# Reading a Predicted Interface: A Minibinder for an Enterococcal ParB N-Terminal Domain

The target is the ParB N-terminal domain-containing protein from Enterococcus faecalis, and the binder is a 71-residue minibinder.

Target sequence: MGKLIGKLYETKDYSKFKFLKGNRAIKEKRSLIESIEKSGILVPIDVNEKFEIIDGQTRFLIARKLNKSIPYIISKGLNLDDVIELNSTIKTWKIGDFIRKYSMDGMNEYKKLQFIVKKYKNISPSSLISLAMGNKHYDGNSQELVKTGQFSFITTRNL
Starting binder, the first template: MKIRFLKSGKEPNKEAVEFVQDYFEKVVKNSDKENLELIKKYPQTKLEIAKILAFFEFGVDMEDYEFEIIN

The two are predicted to dock like this:
């Protein structure tokens, strides 16, 4: 039987969250601050059942400063040793993996996108996605649209 | 910026040619500053995207269709 690792929650009660010893905030890139200011936290904060931040302390600090909601998941049974092990062995899906997944699921917009990405390997996927969507802001929001199955090409019909 | 059909290896599909020209022109016309700069950086890539969309719409392989880009 598969293990349930979390449900998605959201709160502005920042006082619920605790920092793990040795888990330091690092100086943020301007792009992350601007992304959270514009769109809020896109990748949920990961906490354990004690609300100790397993992943996302930097995003949490930025969002708290900006008075943004904290989306989070609760991963039961995790502690600092688990965080270190998890961070050392977890492979995250890249944007190309999501494109391949939705194409295999039969989504026509993603089949077209996959074809373009395979053909133009010398152009970054982010540039190809921007060219395809014609979106007004390519930042974290456009990547989330692609990752969540919401990508579509700009067409004369939707202008 | 516009594109104009020049030639193909065989008799061109007029409907597909019109689609590609219309798509490119209207998308460029409705692009914001940042998207327009990206199109200007990769105009041939944007043209190839239009050809691929035409392929999915009409079933026409436009690989050997040549267009000129007009500023």
């Amino acid at each position: 039987m598969g293990k349930l690792i979390g449900k998605l929650y959201e709160t502005k009660d920042y006082s619920k969250f605790k920092f793990l010893k040795g888990n330091r905030a690092i100086k943020e890139k301007r792009s992350l601050i601007e992304s959270i200011e514009k769109s809020g936290i896109l990748v949920p904060i990961d906490v354990n059942e004690k609300f100790e931040i397993i992943d996302g302390q930097t995003r949490f600090l930025i969002a708290r400063k900006l008075n943004k909601s904290i989306p989070y998941i609760i991963s039961k049974g995790l502690n600092l040793d688990d965080v270190i092990e998890l961070n050392s062995t977890i492979k995250t899906w890249k944007i190309g993996d999501f494109i391949r997944k939705y194409s295999m699921d039969g989504m026509n917009e993603y089949k077209k996108l996959q074809f373009i990405v395979k053909k133009y390997k010398n152009i970054s996927p982010s540039s190809l996605i921007s060219l395809a969507m014609g979106n007004k802001h390519y930042d974290g929001n456009s990547q989330e649209l692609v990752k969540t199955g919401q990508f579509s090409f700009i067409t004369t019909r939707n202008l | 910026m516009k594109i104009r059909f020049l030639k193909s290896g065989k008799e061109p599909n007029k409907e597909a040619v019109e689609f590609v020209q219309d798509y490119f022109e209207k998308v460029v016309k409705n692009s914001d500053k940042e998207n327009l700069e990206l199109i200007k950086k990769y105009p041939q890539t944007k043209l190839e995207i239009a050809k691929i969309l035409a392929f999915f719409e009409f079933g026409v392989d436009m690989e050997d269709y040549e267009f000129e880009i007009i500023n």

Every structure and effect below is what a structure prediction model expects, not a measurement, and real binding may differ.

## 1. K46R/E48A/F56M

Is the interaction with the target likely to be reinforced by K46R/E48A/F56M, three replacements along the binder's helix 2?

No, the model expects it to be undermined. In the template, the binder's Lys46 side chain hydrogen-bonds to the backbone of the target's Leu131, Glu48 forms a salt bridge with the target's Lys119 and rests against Tyr120, and Phe56 lies on Lys112. The variant yields no reliably placed complex, so its new contacts cannot be read. Alanine has no charge to offer Lys119, which may contribute, but the three effects cannot be separated. The template stays.

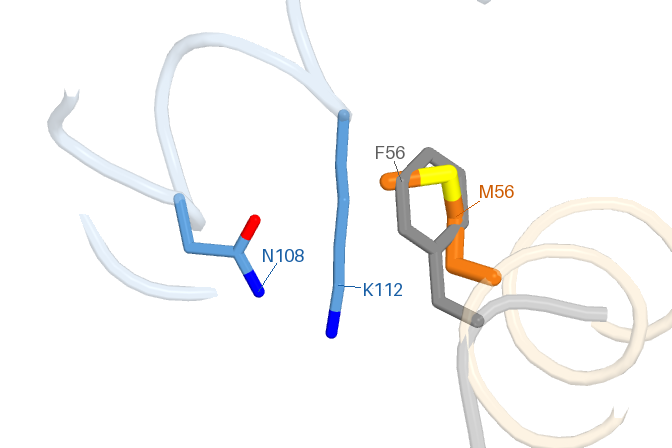
F56M near the target's Asn108 and Lys112, with the old side chain in gray, the new one in orange and the target's residues in blue. Throughout, dashed lines are the polar contacts of just the one model drawn; the description keeps to bonds found in a majority of the models.

## 2. F19Y/E37K/K46M

Does the F19Y/E37K/K46M variant, with one replacement on helix 1 and two on helix 2, hold on to the target more tightly?

Seemingly yes, and by a large predicted margin. Phe19 has no lasting contact in the template; Tyr19 rests against the target's Thr156. Position 37 touches nothing before or after. Lys46 gives up its hydrogen bond to the backbone of Leu131, and Met46 lies against that residue instead, a plausible match of nonpolar with nonpolar. Elsewhere, the binder's Tyr23 and Lys26 both gain contact with Ile154, and Asn30 gains a backbone-to-backbone hydrogen bond with Asn135. Which replacement matters most is unresolved. All three carry forward in the new template.

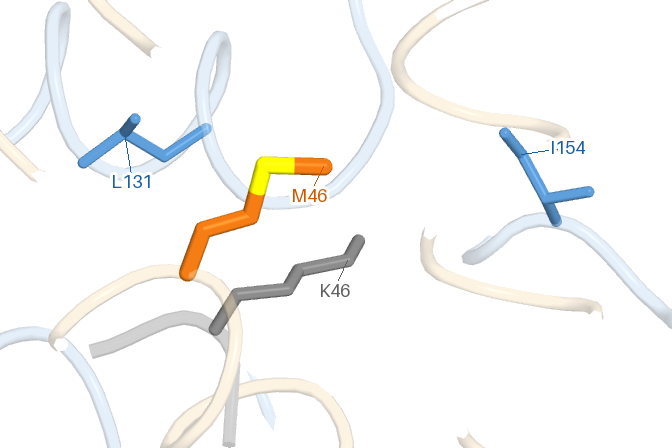
K46M beside the target's Leu131 and Ile154.

## 3. N13T/V27L

Does N13T/V27L, one replacement in a loop and one on helix 1, leave binding intact?

No, it is predicted to impair it. Position 13 has no lasting contact either way. Val27 sits against the target's Ala132 and Met133; Leu27 moves to Leu131. Nearby, the binder's Asp32 loses both its hydrogen bonds to Asn135, one from its backbone and one from its side chain, and Asn30 loses its backbone pairing with the same residue. Leucine's extra bulk may disturb this closely fitted region. The template stays.

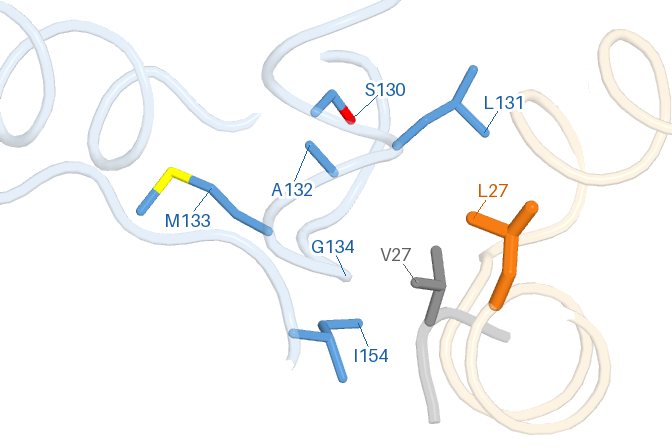
V27L among the target's Ser130, Leu131, Ala132, Met133, Gly134 and Ile154.

## 4. N35L/Y42E

True or false: the N35L/Y42E variant, changed twice on helix 2, would outperform the template in binding the target?

False; it is predicted to underperform badly. The template's Asn35 side chain hydrogen-bonds to the backbone of the target's Ser130 and also touches Asn135. Leu35 cannot make such a bond and rests on Gly134. Tyr42 covers the target's Ile123 and Leu131, whereas Glu42 hydrogen-bonds to Ser127. The whole binder also shifts. A likely reason is that a charged side chain poorly replaces an aromatic one beside nonpolar residues, though the pair was changed together. The template stays.

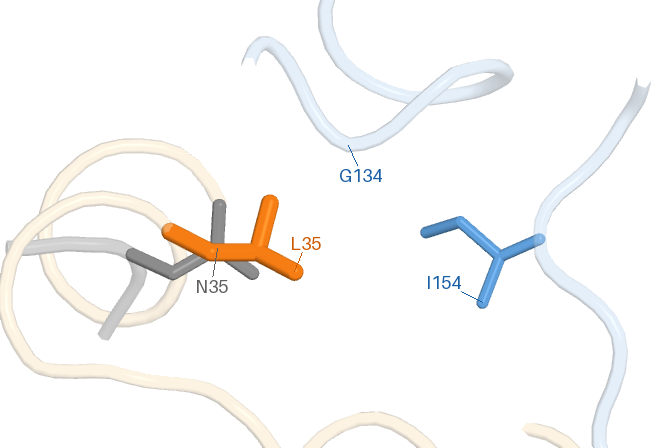
N35L near the target's Gly134 and Ile154, with the old binder laid onto the new pose.

## 5. N35S/Y42L/L53M

How does N35S/Y42L/L53M, all on helix 2, alter the way the binder recognises the target?

Recognition is predicted to worsen. Ser35 keeps only a faint touch on the target's Ser130 and Asn135 and loses the hydrogen bond. Leu42 retains slight contact with Ile123 and none of note with Leu131. Met53 still lies on Phe153, as Leu53 does. The smaller side chains at 35 and 42 probably reach less of the target, although their shares cannot be divided. The template stays.

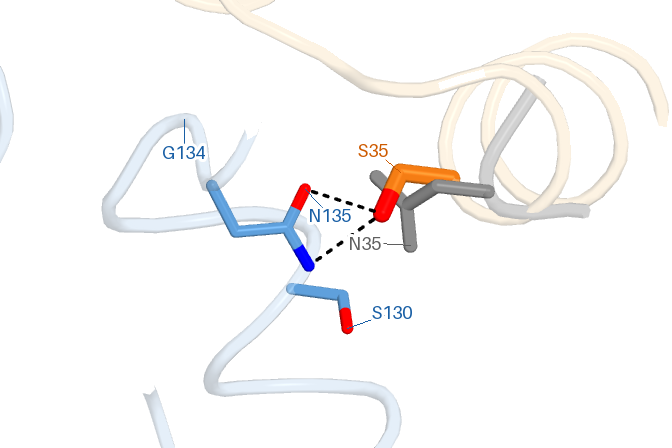
N35S beside the target's Ser130, Gly134 and Asn135.

## 6. V27L/Y42E/M46L

Relative to the template, is the V27L/Y42E/M46L variant a tighter or a looser binder of the target?

Much looser, by prediction. Leu27 again exchanges Ala132 and Met133 for Leu131. Glu42 has no lasting contact where Tyr42 covered Ile123 and Leu131, and Leu46 only grazes Leu131. Asp32's two hydrogen bonds to Asn135 disappear, as does Asn30's backbone bond there. Placing a charge at position 42 probably sacrifices nonpolar cover, but three changes share the result. The template stays.

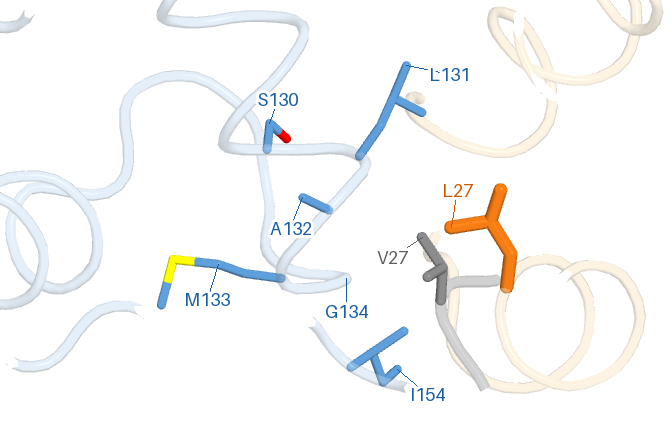
V27L in this variant, with the target's Ser130 to Gly134 and Ile154.

## 7. I3V/V27L/Y42E

Is the interaction with the target likely to be reinforced by I3V/V27L/Y42E, where position 3 lies on the binder's first strand?

No, it is likely left as it is. Position 3 has no lasting contact before or after. Leu27 leans on Leu131, and Glu42 merely grazes the target's Asn122. Asn35 trades its bond to the backbone of Ser130 for one to that residue's side chain and gains contact with Leu131, while Lys26 loses Ile154. These gains may offset the losses, but the contacts do not settle the matter. With no predicted advantage, the variant is not adopted.

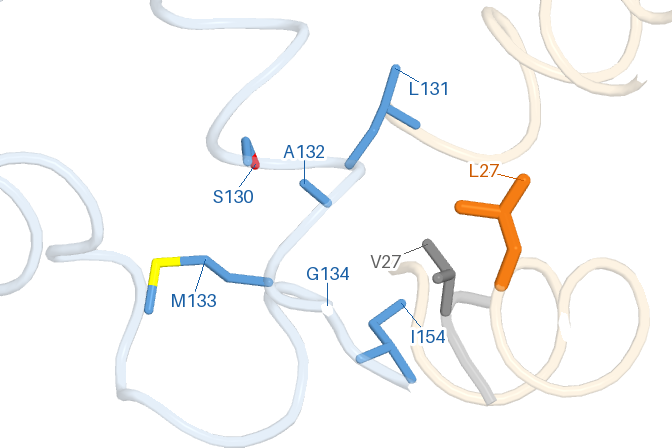
V27L alongside I3V and Y42E, with the target's Ser130 to Gly134 and Ile154.

## 8. E15N/D32E/L53V

Does the E15N/D32E/L53V variant, changed on helix 1, in the loop between the helices and on helix 2, hold on to the target more tightly?

Seemingly not; its predicted grip loosens greatly. Position 15 touches nothing in either design, and Val53 still meets Phe153. Asp32 makes two hydrogen bonds to the target's Asn135, through its backbone and its side chain; Glu32 makes neither and lies against His137. Asn30's backbone bond to Asn135 is lost as well. Since glutamate keeps the negative charge, its greater length may be what fits poorly, though L53V could also contribute. The template stays.

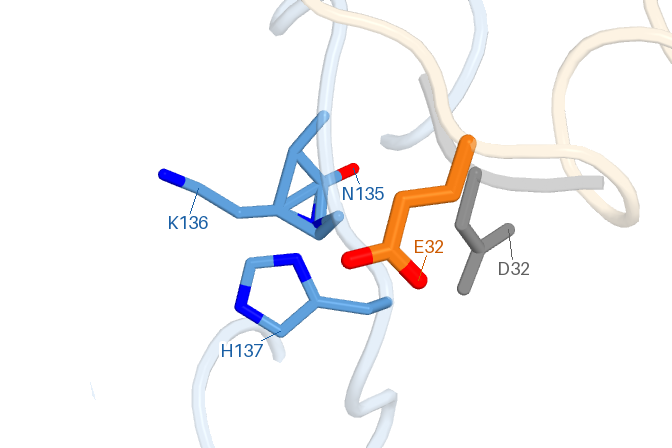
D32E near the target's Asn135, Lys136 and His137.

## 9. V27L/Y42E

Does V27L/Y42E, without any change at position 3, leave binding intact?

No, it is predicted to impair it. Leu27 contacts Leu131, and Glu42 slightly touches Asn122 rather than covering Ile123 and Leu131. Asn35 turns from Ser130 and Asn135 towards Leu131, and Leu38 loses Ser127. Loss of the aromatic side chain at 42 is a reasonable suspect. Yet adding I3V to this pair gave a tie, and position 3 touches nothing, so the contacts do not explain the difference. The template stays.

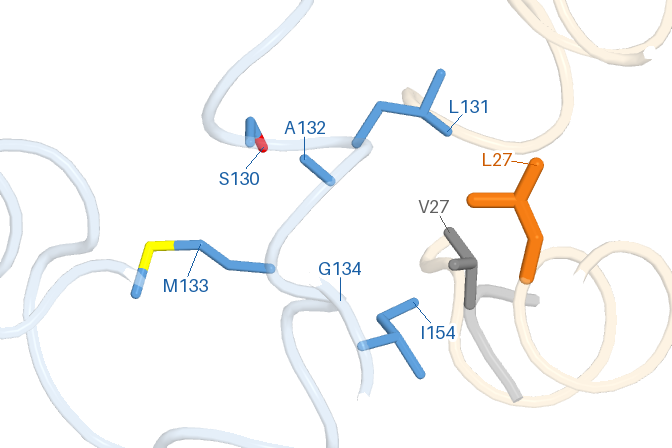
V27L paired with Y42E, showing the target's Ser130 to Gly134 and Ile154.

## 10. Y19F/N30K/L53A

True or false: the Y19F/N30K/L53A variant, changed at two helix 1 positions and one on helix 2, would outperform the template?

False; it is predicted to fall far short. The template's Tyr19 touches Thr156, and Leu53 covers Phe153. Asn30, near the end of helix 1, uses its side chain to hydrogen-bond to the backbone of Met133 and its backbone to bond with those of Asn135 and Lys136. The variant has no dependable pose, so the fate of these contacts is unknown. Lysine puts a charge where a neutral amide sat, a possible cause among three changes. The template stays.

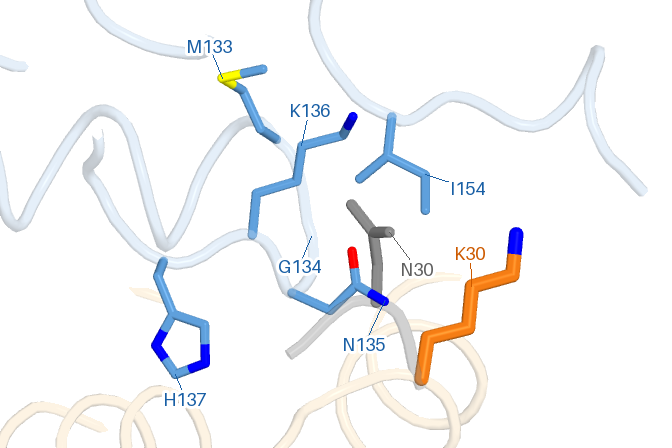
N30K near the target's Met133, Gly134, Asn135, Lys136, His137 and Ile154.

## 11. N35S/L38F/M46L

How does N35S/L38F/M46L, spread along helix 2, alter the way the binder recognises the target?

Recognition is predicted to worsen greatly. Ser35 hydrogen-bonds to the backbone of Asn135 instead of that of Ser130. Phe38 keeps Leu38's contacts with Ser127 and Leu131, while Leu46 only grazes Leu131. Tyr42 loses Ile123, and the backbone bonds from Asn30 and Asp32 to Asn135 vanish. Phenylalanine's added bulk may crowd its neighbours, but no single change can be blamed. The template stays.

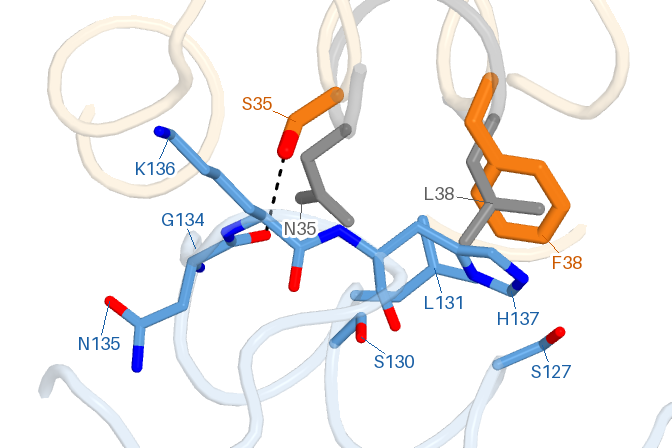
L38F and N35S among the target's Ser127, Ser130, Leu131, Gly134, Asn135, Lys136 and His137.

## 12. K26L/N30D

Relative to the template, is the K26L/N30D variant, changed twice on helix 1, a tighter or a looser binder of the target?

Much looser, the model predicts. Lys26 lies against Ile154 in the template, and Asn30 holds its hydrogen bonds to Met133, Asn135 and Lys136. Again no trustworthy pose emerges. Aspartate is close to asparagine in size but charged, so losing the neutral amide may matter. K26L remains a possible contributor. The template stays.

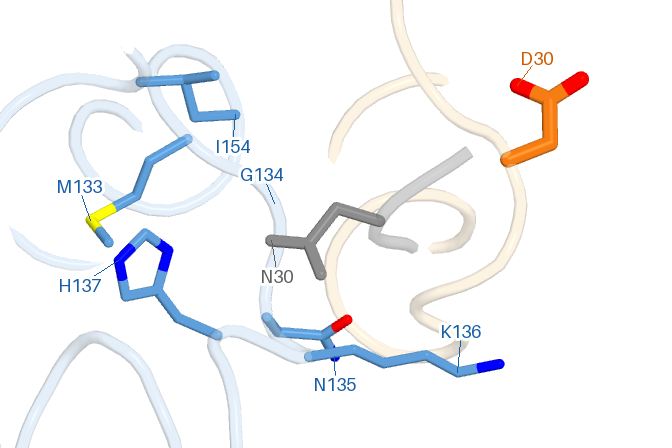
N30D near the target's Met133 to His137 and Ile154, with the variant laid onto the earlier design's pose.

## 13. V27Y/E48N

Is the interaction with the target likely to be reinforced by V27Y/E48N, one replacement on each helix?

No, it is likely to be severely undermined. Tyr27 contacts Leu131 and Gly134 rather than Ala132 and Met133. Glu48 hydrogen-bonds to the target's Tyr120 and rests on it; Asn48 scarcely reaches it. The binder shifts, and the hydrogen bonds from Asn30 and Asp32 to Asn135 are lost. Tyrosine is much larger than valine and may force the helix out of place, though E48N acts alongside it. The template stays.

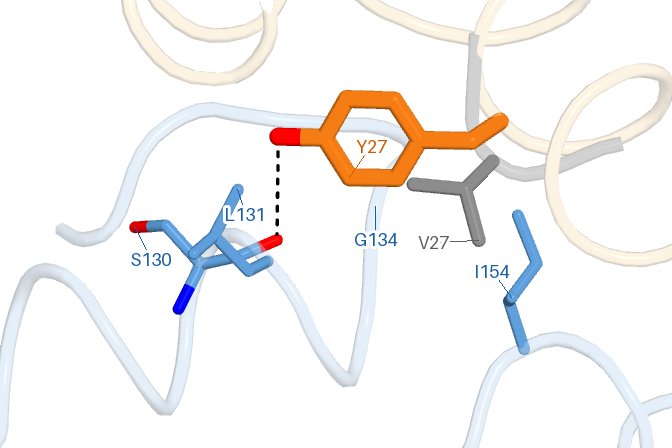
V27Y near the target's Ser130, Leu131, Gly134 and Ile154, with the old binder laid onto the new pose.

## 14. K40R/P43S

Does the K40R/P43S variant, changed at two helix 2 positions with no lasting target contact, hold on to the target more tightly?

Seemingly yes; the predicted gain is plain. Neither Arg40 nor Ser43 touches the target. The listed difference is at the binder's Ile52, which exchanges Tyr120 for Ile116. That small shift does not explain the improvement, and the two replacements cannot be told apart. Both carry forward, joining F19Y/E37K/K46M in the new template.

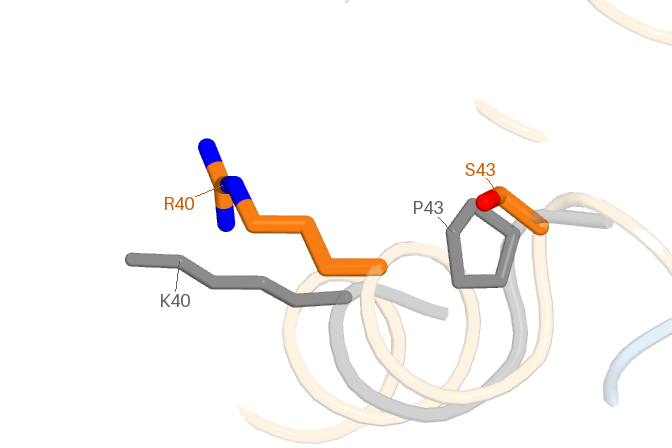
K40R and P43S, with no target residue close enough to be drawn.

## 15. N35L/Y42E/M46L

Does N35L/Y42E/M46L, all on helix 2, leave binding intact?

No, it is predicted to impair it greatly. Leu35 touches Ser130, Gly134, Lys136 and His137, but the hydrogen bond to Ser130's backbone is gone. Glu42 has only faint contact with Ile123 and Leu131, while Leu46 contacts Leu131 better than Met46 does. On helix 1, Tyr19 loses its hydrogen bond to Thr155 and Tyr23 its bond to the backbone of Leu131. Leucine's wider contact probably does not repay the lost polar bond at 35, though the changes are entangled. The template stays.

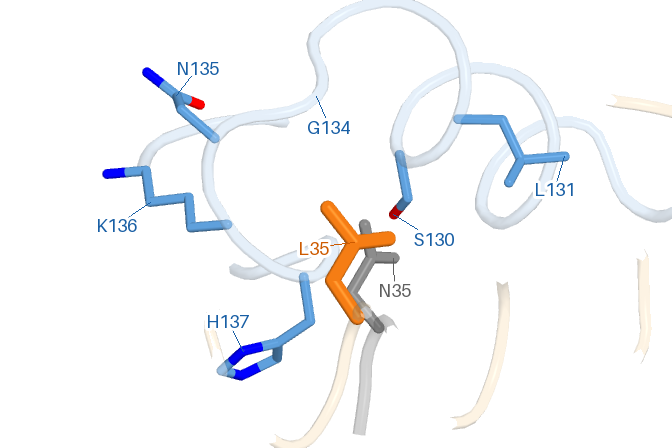
N35L beside the target's Ser130, Leu131, Gly134, Asn135, Lys136 and His137.

## 16. Y19F/V27T/E48K

True or false: the Y19F/V27T/E48K variant would outperform the template in binding the target?

False; it is predicted to underperform. Phe19 still lies on Thr155 but, lacking a hydroxyl, cannot keep Tyr19's hydrogen bond. Val27 rests on Leu131 and Ile154 in this template; Thr27, which is more polar, touches them only lightly. Lys48 leans on Tyr120 without Glu48's hydrogen bond. Asn30's backbone bonds to Asn135 and Lys136 also go. Lost polar bonds may explain the decline, without singling out one replacement. The template stays.

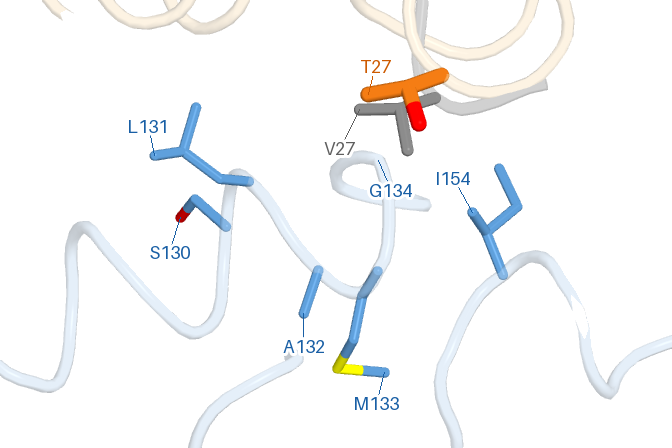
V27T near the target's Ser130 to Gly134 and Ile154.

## 17. V27L/Y42E

How does V27L/Y42E, now placed in the updated template, alter the way the binder recognises the target?

Recognition is predicted to worsen greatly. Leu27 keeps Leu131 but loses Ile154. Glu42 hydrogen-bonds to Asn122 and still touches Ile123, but no longer covers Leu131. Tyr23's bond to the backbone of Leu131 and Asn30's backbone bonds to Asn135 and Lys136 are missing. The charge at 42 again seems a poor substitute for an aromatic ring, though V27L is never absent here. The template stays.

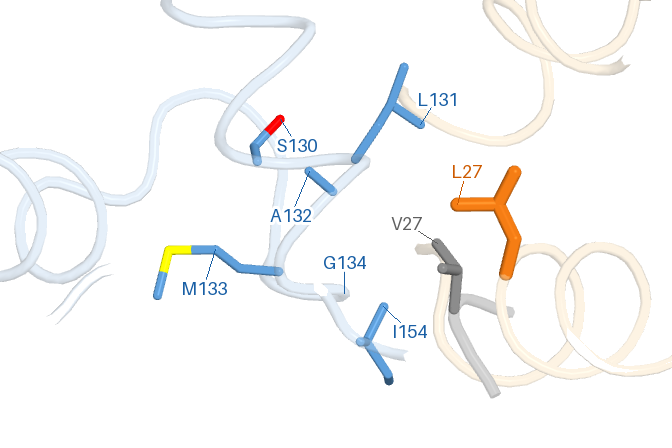
V27L in the updated template, with the target's Ser130 to Gly134 and Ile154.

## 18. Y19D/L38N/F56L

Relative to the template, is the Y19D/L38N/F56L variant a tighter or a looser binder of the target?

Much looser, by prediction. Asp19 loses all lasting contact, including the hydrogen bond to Thr155. Asn38 bonds to the backbone of Ser127 but gives up Leu38's cover of Leu131. Leu56 keeps Lys112 and loses Phe115. Asp32's hydrogen bonds to Asn135 vanish too. Polar side chains replacing tyrosine and leucine probably cost nonpolar contact, but the shares are unknown. The template stays.

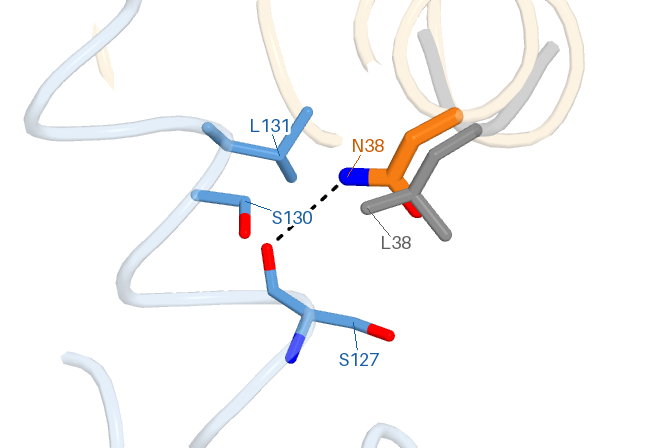
L38N beside the target's Ser127, Ser130 and Leu131.

## 19. Q21E/N35L

Is the interaction with the target likely to be reinforced by Q21E/N35L, one replacement on each helix?

No, it is likely undermined. Position 21 has no lasting contact before or after. Leu35 touches Ser130, Gly134 and Asn135 but lacks the hydrogen bond to Ser130's backbone, while Val27 loses Ile154 and Tyr42 loses Leu131. Asparagine's polarity therefore seems useful at 35, although Q21E is not strictly excluded as a cause. The template stays.

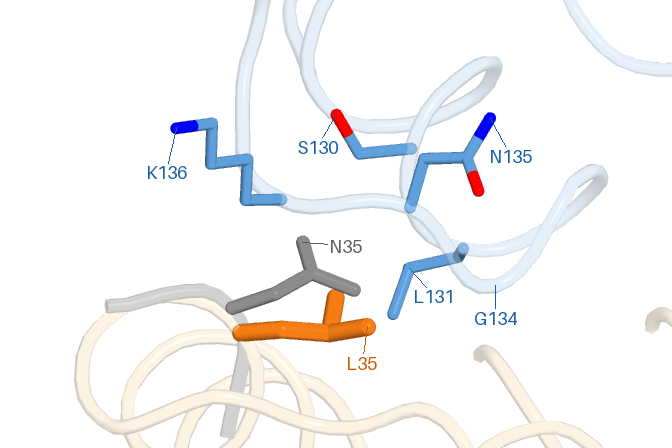
N35L near the target's Ser130, Leu131, Gly134, Asn135 and Lys136.

## The best design and what this target wants

The best predicted design is the template from K40R/P43S. It carries F19Y/E37K/K46M/K40R/P43S and is predicted to bind far better than the starting binder.

Final binder sequence: MKIRFLKSGKEPNKEAVEYVQDYFEKVVKNSDKENLKLIRKYSQTMLEIAKILAFFEFGVDMEDYEFEIIN

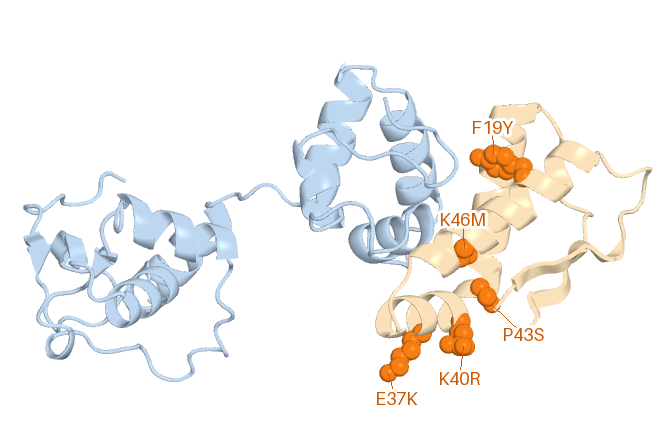
The whole final complex, with the target in pale blue, the binder in pale orange and the side chains that differ from the start as orange spheres.

The predictions favor two helices that cover the target's nonpolar residues while hydrogen-bonding along its Ser130 to Lys136 stretch. On helix 2, they favor an aromatic at 42 over Ile123 and Leu131: glutamate there never gains, and leucine in a group also loses. Leucine suits 38, and large nonpolar side chains suit 49, 52, 53 and 56, although 49 and 52 were never varied. Methionine at 46 arrived with a large gain, and leucine there appears only in losing groups.

On helix 1, tyrosine at 19 can both touch and hydrogen-bond to Thr155. Valine at 27 is the safest choice: leucine gives one tie and otherwise losses, while tyrosine and threonine appear in losing variants.

The polar positions need particular side chains. Asparagine at 35 is favored over leucine and serine, neutral asparagine at 30 over either charge, and aspartate at 32 over the longer glutamate. Glutamate at 48 is favored over alanine, asparagine and lysine. Most of these comparisons involve grouped replacements, so they are leanings, not isolated effects.

What to avoid is charge over the Ile123 and Leu131 patch, extra bulk at 27, and trading the hydrogen bond at 35 for nonpolar contact. Positions away from the interface still deserve attention: K40R/P43S brings a predicted gain that its contacts do not explain.